# Designing an antibody Fv against ribosomal protein uL30m

Target, large ribosomal subunit protein uL30m from Leotiomycetes: MSYFRITLMRSGIGLTKRTQGVLKALGLRQRMKTVFYPVTPEVAGQIMKVKELVSVREVDRALTVQELIAERKPDTGFYMEKAVPR

Starting Fv, with heavy (HC) and light (LC) chains each numbered sequentially: VH: QVQLVQSGAEVKKPGSSVKVSCKASGGSFDGDAVSWVRQAPGQGLEWMGWIKPMLGFANYAQKFQGRVIITADESSNTAYMELNSLKSEDTAVYYCAKPPDDDDDDSGDYGDNLMDIWGQGTMVTVSS VL: DIVLTQTPLSLPVSLGDQASISCRSSQSLLDTDGDNYLHWYLQKPGQSPKLLIYKASNRASGVPDRFSGSGSGTDFTLKISRVEAEDLGVYFCSQDLSLNPITFGAGTKLELK

Here is the predicted structure of the unmutated complex.
């Protein structure tokens, strides 16, 4: 079974009630929050409504909180090699 | 403020099913999860599952997987819990619960599944 | 599933006493956002449960400031600085950590001596 891995990249403050409602339904209440949902048309439809605010990728399993914490230790993770170090 | 109004008490025979409704009054579910929790007489609280109506996604406690069906109708602001193959140990008060009403602040102040607003409870008695 | 162990299960008090209730979790309730997803409820006789404290330490709306919550990770405490008659009932801790089934502690009955 495949999962969407969804991370909130930008705040929904000041956006429409509908957009904020979608973020709330997805459980995306703070920047850099990561959530997992099964790949379904219903979830995909909601993601599309907030696509400008989130980073999404498909993964083969949902991670636990402990696994996410371990992954996020320093901000110098694997994708940081593209960003300027300061 | 939203209130959750549940359907009335039911008396059921073993092997039958019950479907309890939970209607949001004075507001709507929006992006909230709606949880179902039961309490047998003199016992503690037992979470059964939740539904996020906007996502069409329900999640069930393992104990109830295969016997419980949680659904919602957004157009009527009503959530439902159906419990099948009833046994005498299913005698309990059944509650629905949801997070606080949304306001316009960007609050990470509460969880998305927080059980702040509770229905009045529905007594389901299973006896022969 | 995450197990929540409350102590004590029964807490006899006199009005005006300070009361303290413990909730211990089988695993950390600290989520990636830095918050502890541990909540406290009071259920008075014949009533639905009522939220008192959310995310370990935040009082819900309308909850008197004599209620306070503390703790992080696996160990949490609810304190009542001066018990009043309206505070009697059963207190439950609960967790809703991401991707976990929601669970409750067994409850602590706060009752008069």
């Amino acid at each position: 079974m495949s999962y969407f891995r969804i991370t909130l990249m930008r705040s929904g403050i000041g956006l429409t009630k509908r957009t904020q409602g979608v973020l709330k339904a997805l459980g995306l209440r703070q920047r850099m929050k990561t959530v997992f949902y099964p790949v379904t048309p219903e979830v995909a439809g909601q993601i599309m409504k907030v696509k400008e605010l989130v980073s999404v990728r498909e993964v083969d399993r949902a991670l636990t909180v402990q696994e996410l914490i371990a992954e996020r230790k320093p901000d110098t993770g694997f994708y940081m090699e593209k960003a300027v170090p300061r | 403020q939203v209130q959750l109004v549940q359907s009335g008490a039911e008396v059921k025979k073993p092997g039958s099913s019950v479907k309890v409704s939970c209607k949001a009054s004075g507001g709507s579910f929006d992006g909230d999860a709606v949880s179902w929790v039961r309490q047998a007489p003199g016992q503690g609280l037992e979470w059964m599952g939740w539904i996020k109506p906007m996502l069409g996604f329900a999640n069930y406690a393992q104990k109830f997987q295969g016997r419980v069906i949680i659904t919602a109708d957004e157009s009527s602001n009503t959530a439902y819990m159906e419990l099948n193959s009833l046994k005498s140990e299913d005698t309990a008060v059944y509650y629905c619960a949801k997070p606080p009403d949304d306001d316009d602040d960007d609050s990470g102040d509460y969880g998305d599944n927080l059980m702040d607003i509770w229905g009045q409870g529905t007594m389901v008695t299973v006896s022969s | 599933d995450i197990v929540l162990t409350q102590t004590p299960l029964s807490l006899p008090v006199s009005l005006g006493d300070q009361a303290s209730i413990s909730c211990r979790s089988s695993q950390s309730l600290l989520d990636t956002d830095g918050d502890n997803y541990l909540h406290w409820y009071l259920q008075k006789p014949g009533q639905s449960p009522k939220l008192l404290i959310y995310k370990a330490s935040n009082r819900a709306s309308g909850v008197p400031d004599r209620f306070s919550g503390s703790g992080s990770g696996t160990d949490f405490t609810l304190k009542i600085s001066r018990v009043e008659a309206e505070d009697l009932g059963v207190y439950f801790c609960s967790q809703d950590l991401s991707l976990n089934p929601i669970t409750f502690g067994a409850g602590t009955k706060l009752e008069l001596k």

All structures and binding outcomes here are computed predictions, not measurements.

## The CDR-H2 loop

Step 1. Is the HC p.Leu55Met variant worse at binding than its parent, the starting design?

Prediction: Yes, far worse. HC Leu55 nestles against target Ala25, Leu26, Tyr37 and Gln46, whereas with methionine the complex cannot be modelled reliably. Both side chains are hydrophobic, so this patch may need leucine's particular branched shape. The parent stays.

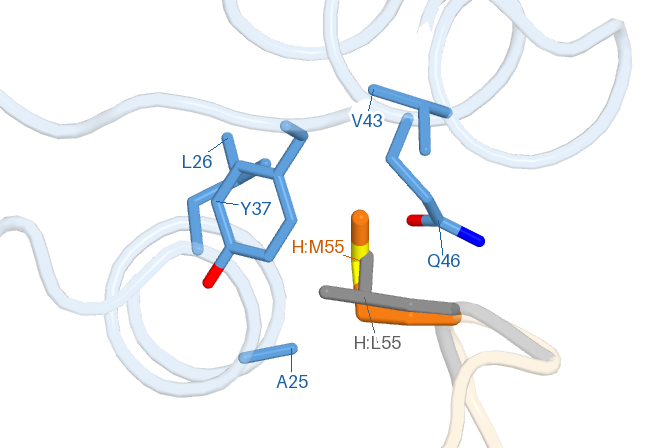
HC p.Leu55Met near target Ala25, Leu26, Tyr37 and Gln46, with the old side chain gray, the new one orange and target residues blue. Dashes in these pictures mark polar contacts in a single prediction; the text counts only contacts that most of the models share.

Step 2. Might HC p.Met54Ala be expected to bind the target more poorly?

Prediction: Yes, poorer binding is expected. HC Met54 lies against target Gly21, Val22, Ala25 and Gln46, and its backbone hydrogen-bonds to Gln46. Alanine only grazes Gln46, the binder shifts, and HC Leu55 loses target Ala25. A methyl group is probably too small to fill this space, and methionine stays.

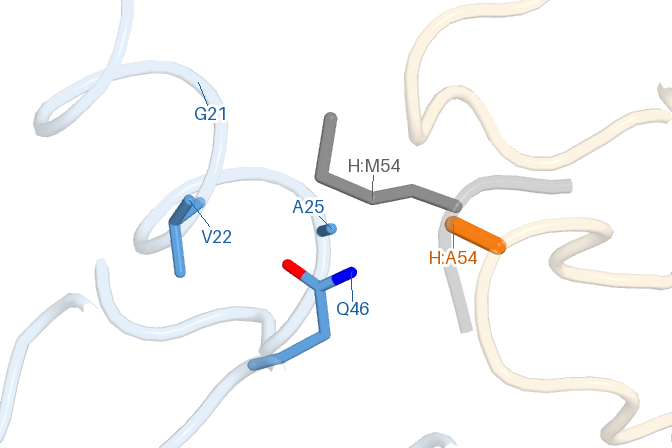
HC p.Met54Ala beside target Gly21, Val22, Ala25 and Gln46.

## The light-chain loops

Step 3. What is the binding consequence of LC p.Asp31Asn?

Prediction: None. In CDR-L1, Asp31 forms a salt bridge with target Lys33. Neutral asparagine gives this up and only brushes target Val65 and Ile69, so the charge pair appears dispensable. The parent is retained.

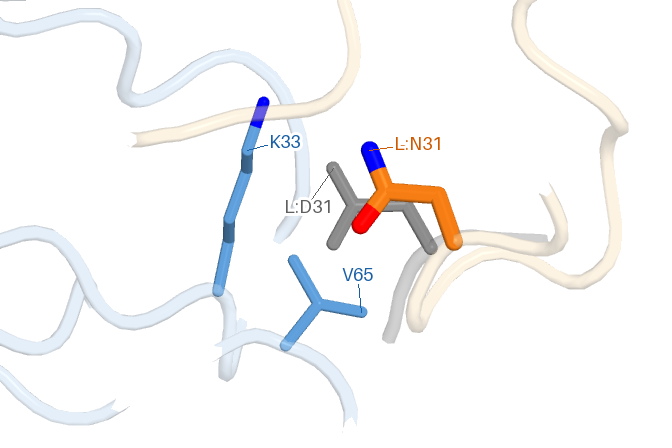
LC p.Asp31Asn with target Lys33 and Val65.

Step 4. After LC p.Tyr37Asp/p.Leu99Gln, how well does this binder bind?

Prediction: Probably better than before. In CDR-L1, Tyr37 skims target Lys33, while its replacement has no lasting contact. In CDR-L3, Leu99 rests on target Phe36, while glutamine only lightly meets Phe36, Ala62 and Leu63. HC Asp112 also loses its packing on target Gly27 and its salt bridge to Arg29. These contacts do not explain the gain, and neither mutation can be credited alone. Both enter the new parent.

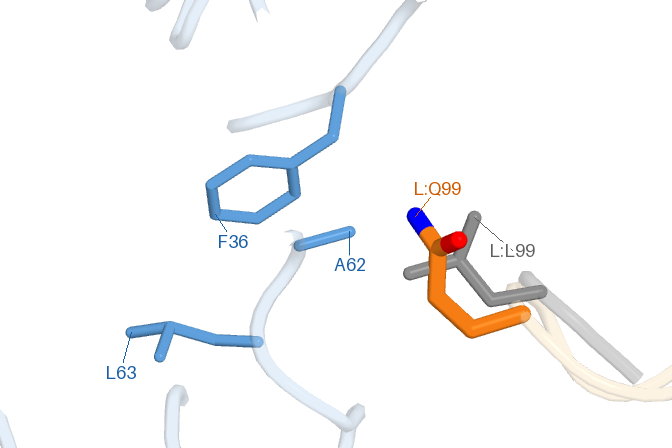
LC p.Leu99Gln near target Phe36, Ala62 and Leu63.

Step 5. By your best estimate, does LC p.Asp33Gly/p.Leu97Glu strengthen, weaken or preserve binding?

Prediction: Weakens, by this estimate. In CDR-L1, Asp33 leans on target Gln30 and pairs with Lys33, but glycine keeps only a faint touch on Gln30. In CDR-L3, glutamate meets target Val65 as Leu97 does, placing a charge against a hydrophobic side chain. Either change could be costly, despite new hydrogen bonds from LC Ser28 to target Gln66 and LC Asp35 to target Gln30. Both are dropped.

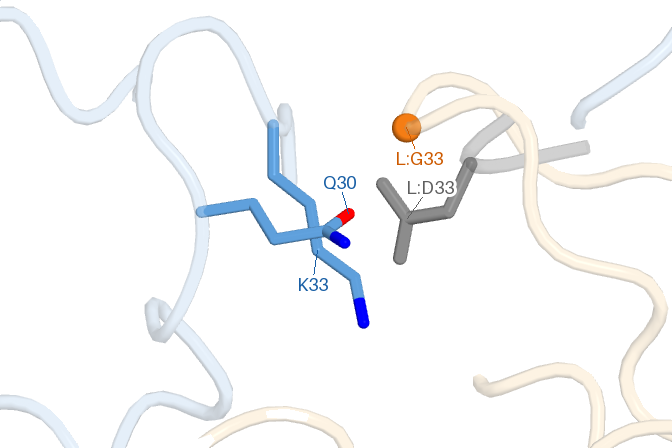
LC p.Asp33Gly beside target Gln30 and Lys33.

## CDR-H3 and the neighbouring loops

Step 6. If HC p.Asp112Phe went into the binder, would the complex be more or less stable?

Prediction: About equally stable. In this parent, CDR-H3 Asp112 only skirts the target stretch from Lys24 to Gly27, plus Arg29. Phenylalanine settles against Lys24, Gly27, Leu28 and Arg29, yet the added packing brings no evident benefit. Aspartate stays.

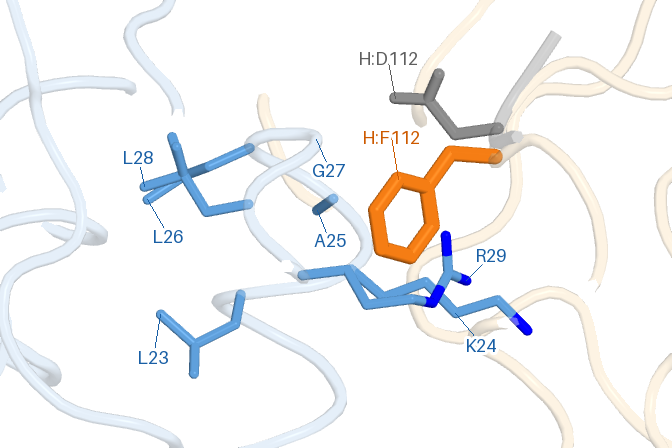
HC p.Asp112Phe along the target stretch from Leu23 to Arg29.

Step 7. Is the HC p.Asp104Tyr variant worse at binding than the parent?

Prediction: No, it is better. In CDR-H3, Asp104 has no consistent target partner. Tyrosine packs against target Gly12, Ile13, Gln20, Leu23 and Arg29, hydrogen-bonds to the Leu28 backbone, and bonds to Arg29 through its own backbone. Next door, HC Asp105 gains packing on target Ile13 and hydrogen bonds to Gln20 and the Gly14 backbone. A large ring with a polar tip seems to suit this partly hydrophobic site and may anchor the loop. The mutation is carried forward.

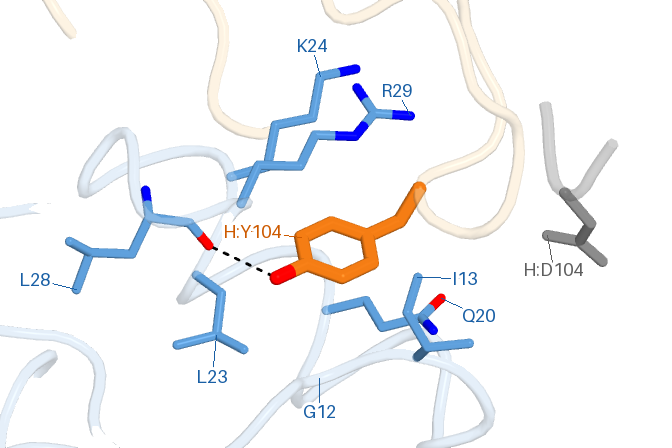
HC p.Asp104Tyr among target Gly12, Ile13, Gln20, Leu23, Leu28 and Arg29, with the old binder laid onto the new pose.

Step 8. Might HC p.Gly56Arg/p.Phe57Tyr be expected to bind more poorly?

Prediction: No, it should bind better. In CDR-H2, Gly56 makes no regular contact, whereas arginine reaches target Glu42. Their opposite charges may help, although the modelled contact is packing rather than a salt bridge. Tyrosine preserves the contacts of Phe57 with target Tyr37 and Pro38. Elsewhere, LC Asp31 gains target Val65, LC Gln99 gains target Phe36, and LC Asp33 loses its salt bridge to target Lys33. The two mutations, whose effects cannot be separated, join the parent.

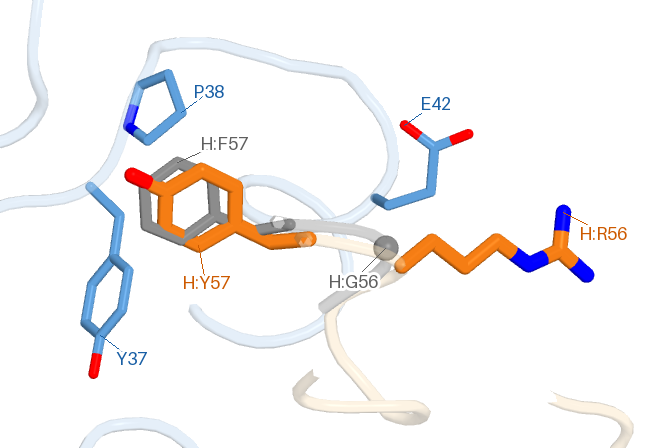
HC p.Gly56Arg/p.Phe57Tyr with target Tyr37, Pro38 and Glu42.

Step 9. Which verdict describes the binding consequence of HC p.Asp102Glu?

Prediction: None. In CDR-H3, Asp102 forms salt bridges with target Lys24 and Arg29. The longer glutamate keeps the charge but hardly reaches Lys24. A new hydrogen bond from HC Ser107 to target Arg29 may compensate, or the bridges may contribute little. The parent is unchanged.

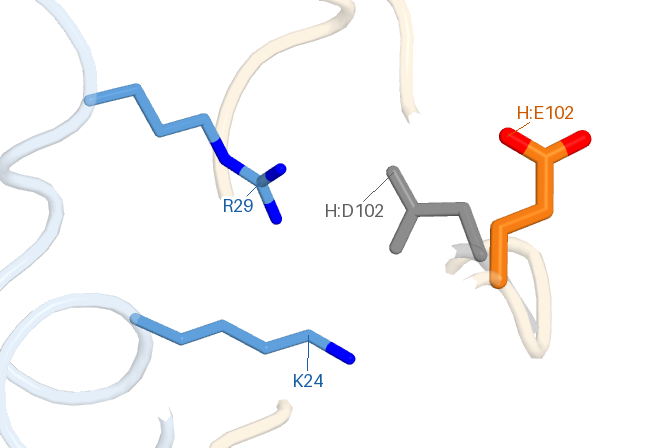
HC p.Asp102Glu near target Lys24 and Arg29.

Step 10. After HC p.Gly31Ser/p.Asn113Leu, how well does this binder bind?

Prediction: Probably better than before. In CDR-H1, Gly31 only grazes target Gly21, Lys24 and Ala25. Serine fits against Gly21 and Lys24 and hydrogen-bonds to the Gly21 backbone, as a small hydroxyl side chain can at close quarters. CDR-H3 position 113 makes no sustained contact with either residue, while HC Ser107 gains a hydrogen bond to target Arg29. Serine 31 offers the more visible explanation, but an indirect effect of HC Leu113 remains possible. Both are kept.

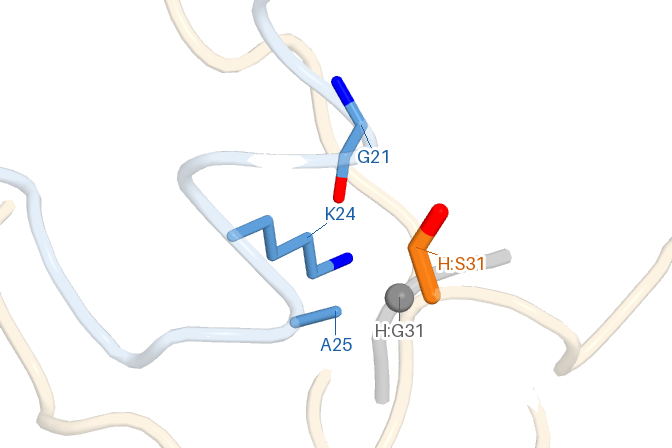
HC p.Gly31Ser beside target Gly21, Lys24 and Ala25.

Step 11. Would you estimate that HC p.Asp109Asn strengthens, weakens or preserves binding?

Prediction: Preserves it, by this estimate. In CDR-H3, Asp109 rests against target Arg29, while asparagine merely brushes Gln30. Neither that contact nor the negative charge seems essential. The parent stays.

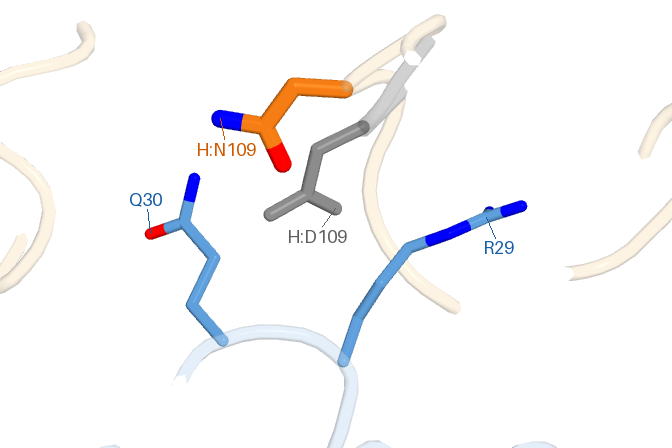
HC p.Asp109Asn with target Arg29 and Gln30.

Step 12. With HC p.Leu55Ile/p.Asp105Glu, would the complex be more or less stable?

Prediction: Less stable. In CDR-H2, isoleucine retains target Tyr37 and Gln46 but trades Leu26 for Val43. In CDR-H3, glutamate keeps the hydrogen bonds of Asp105 to target Gly14 and Gln20 and adds packing on Ile13 and Gln20. HC Tyr104 loses target Ile13 and HC Asp109 loses target Arg29, though the HC Asp102 backbone gains a bond to target Lys24. Given step 1, the altered shape at HC 55 is a plausible cause, but it is not tested alone here. Neither mutation is kept.

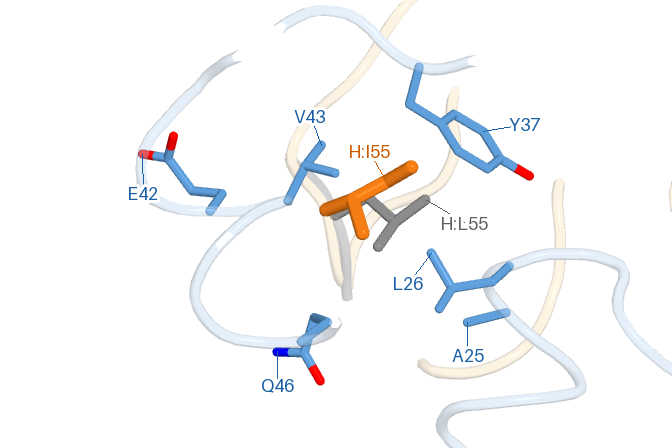
HC p.Leu55Ile near target Leu26, Tyr37, Val43 and Gln46.

Step 13. Is the HC p.Asp105Glu/p.Ser107Tyr variant worse at binding than the parent?

Prediction: No, they are comparable. Glutamate again holds target Gly14 and Gln20 and picks up Ile13 as HC Tyr104 loses it, and the HC Asp102 backbone again bonds to target Lys24. Also in CDR-H3, Ser107 hydrogen-bonds to target Arg29 through both side chain and backbone, whereas the bulky tyrosine makes only glancing contact. Since glutamate is tolerated here, isoleucine becomes the likelier cause of the decline in step 12. The parent is retained.

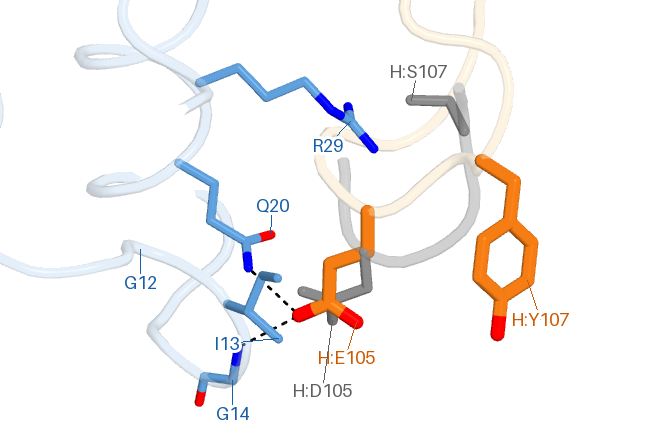
HC p.Asp105Glu/p.Ser107Tyr with target Ile13, Gly14, Gln20 and Arg29.

## CDR-H2 and CDR-L3 around target Tyr37

Step 14. Might HC p.Tyr57Val/LC p.Gln99Met be expected to bind more poorly?

Prediction: No, binding should be similar. The smaller valine at HC 57 keeps target Pro38 but loses Tyr37. LC Gln99 now packs on target Phe36 and hydrogen-bonds to the Leu63 backbone, and methionine exchanges both for contact with Tyr37, perhaps covering what valine leaves open. HC Leu55 regains target Ala25, while HC Ser31 loses target Lys24. Neither mutation is adopted.

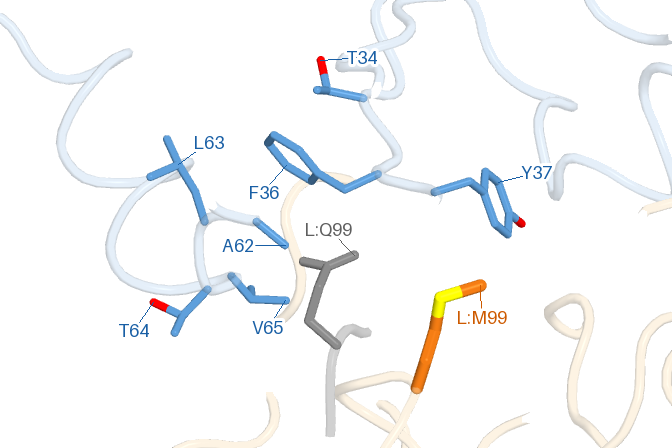
LC p.Gln99Met near target Phe36, Tyr37 and Leu63.

## CDR-H3 around target Lys24 and Arg29

Step 15. What does HC p.Asp105Thr do to binding?

Prediction: Nothing. Threonine gives up the hydrogen bonds of Asp105 to target Gly14 and Gln20 and only skims Ile13 and Arg29. HC Tyr104 loses its backbone bond to target Arg29, while HC Tyr110 gains a hydrogen bond to that arginine. The loop seems able to swap polar contacts at little cost. Aspartate stays.

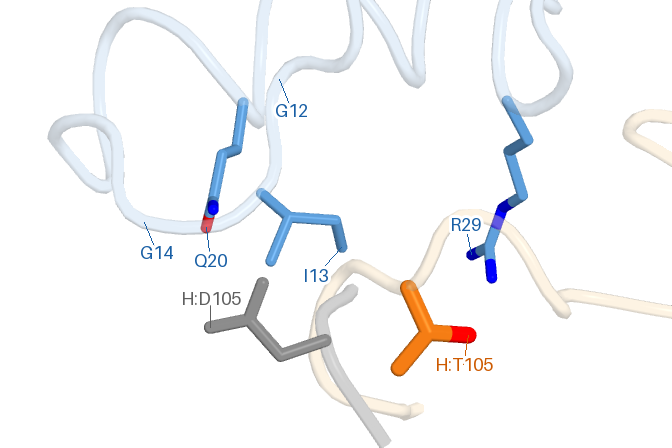
HC p.Asp105Thr with target Ile13, Gly14, Gln20 and Arg29.

Step 16. After HC p.Tyr110His, how well does this binder bind?

Prediction: Probably about as well as before. HC Tyr110 scarcely meets target Lys24, and the smaller histidine has no persistent contact, so there is presumably little to lose. The parent is unchanged.

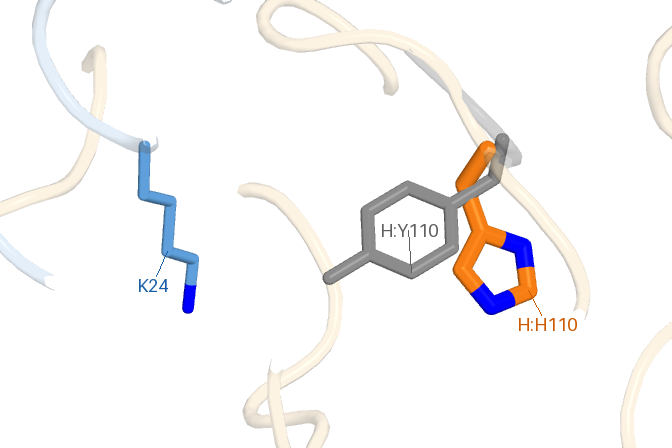
HC p.Tyr110His near target Lys24.

Step 17. If HC p.Asp102Asn/p.Gly108Val went into the binder, would the complex be more or less stable?

Prediction: About equally stable. In this parent, HC Asp102 only grazes target Lys24, as does asparagine. Glycine and valine at HC 108 both sit at the fringe of target Arg29. The HC Asp106 backbone gains a hydrogen bond to that arginine as HC Ser107 loses one, apparently an even trade. Neither mutation is kept.

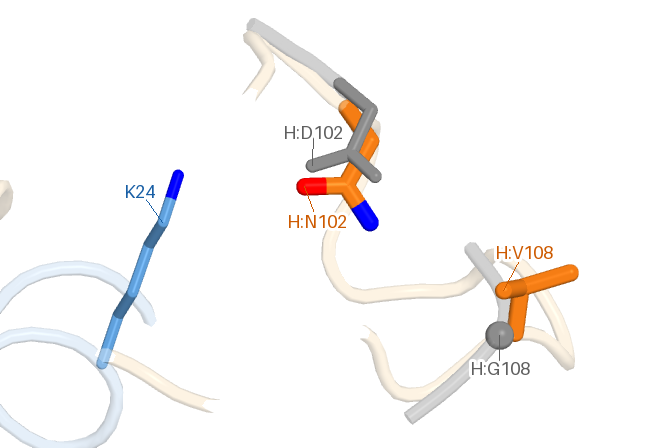
HC p.Asp102Asn/p.Gly108Val with target Lys24.

## The whole interface

The best design overall comes from step 10. It carries HC p.Gly31Ser/p.Gly56Arg/p.Phe57Tyr/p.Asp104Tyr/p.Asn113Leu and LC p.Tyr37Asp/p.Leu99Gln. It is predicted to bind far better than the starting design, with a confidently modelled interface.

Final sequence: VH: QVQLVQSGAEVKKPGSSVKVSCKASGGSFDSDAVSWVRQAPGQGLEWMGWIKPMLRYANYAQKFQGRVIITADESSNTAYMELNSLKSEDTAVYYCAKPPDDDYDDSGDYGDLLMDIWGQGTMVTVSS VL: DIVLTQTPLSLPVSLGDQASISCRSSQSLLDTDGDNDLHWYLQKPGQSPKLLIYKASNRASGVPDRFSGSGSGTDFTLKISRVEAEDLGVYFCSQDLSQNPITFGAGTKLELK

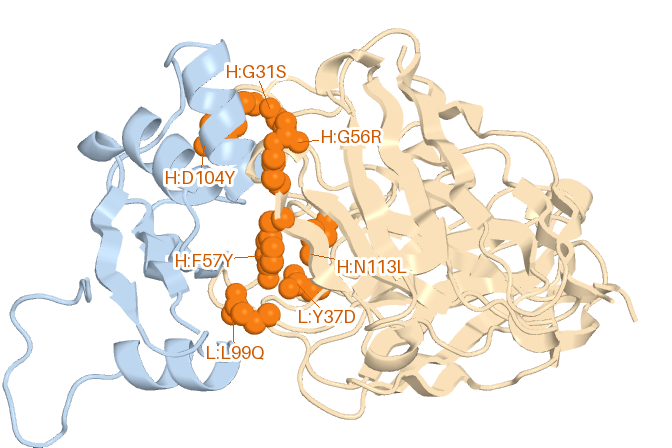
The final complex, with the target pale blue, the binder pale orange and the side chains that differ from the start as orange spheres.

The predictions favor well-fitted hydrophobic side chains in CDR-H2: methionine at HC 54 against target Gly21, Val22, Ala25 and Gln46, and leucine at HC 55 against target Leu26, Tyr37 and Gln46. They also favor tyrosine at HC 104, packing around target Ile13 and Leu23 and bonding to the Leu28 backbone. This is the only gain traced to a single mutation.

With support only from paired mutations, they favor a small hydroxyl side chain at HC 31 by target Gly21, arginine at HC 56 by target Glu42 alongside tyrosine at HC 57, and glutamine at LC 99 together with aspartate at LC 37. The bonds from HC Asp32 to target Lys24 and from HC Lys52 to target Ala25 and Tyr37 appear in both the starting and final models but are untested.

The predictions argue against shrinking HC Met54, reshaping HC Leu55, or combining glycine at LC 33 with glutamate at LC 97. Added bulk at HC 112 brings no expected gain, and the substitutions tried at LC 31 and HC 102, 105 and 107 to 110 appear largely tolerated. Overall, the predictions favor close fit at HC 54, 55 and 104 over any one of the surrounding salt bridges tested.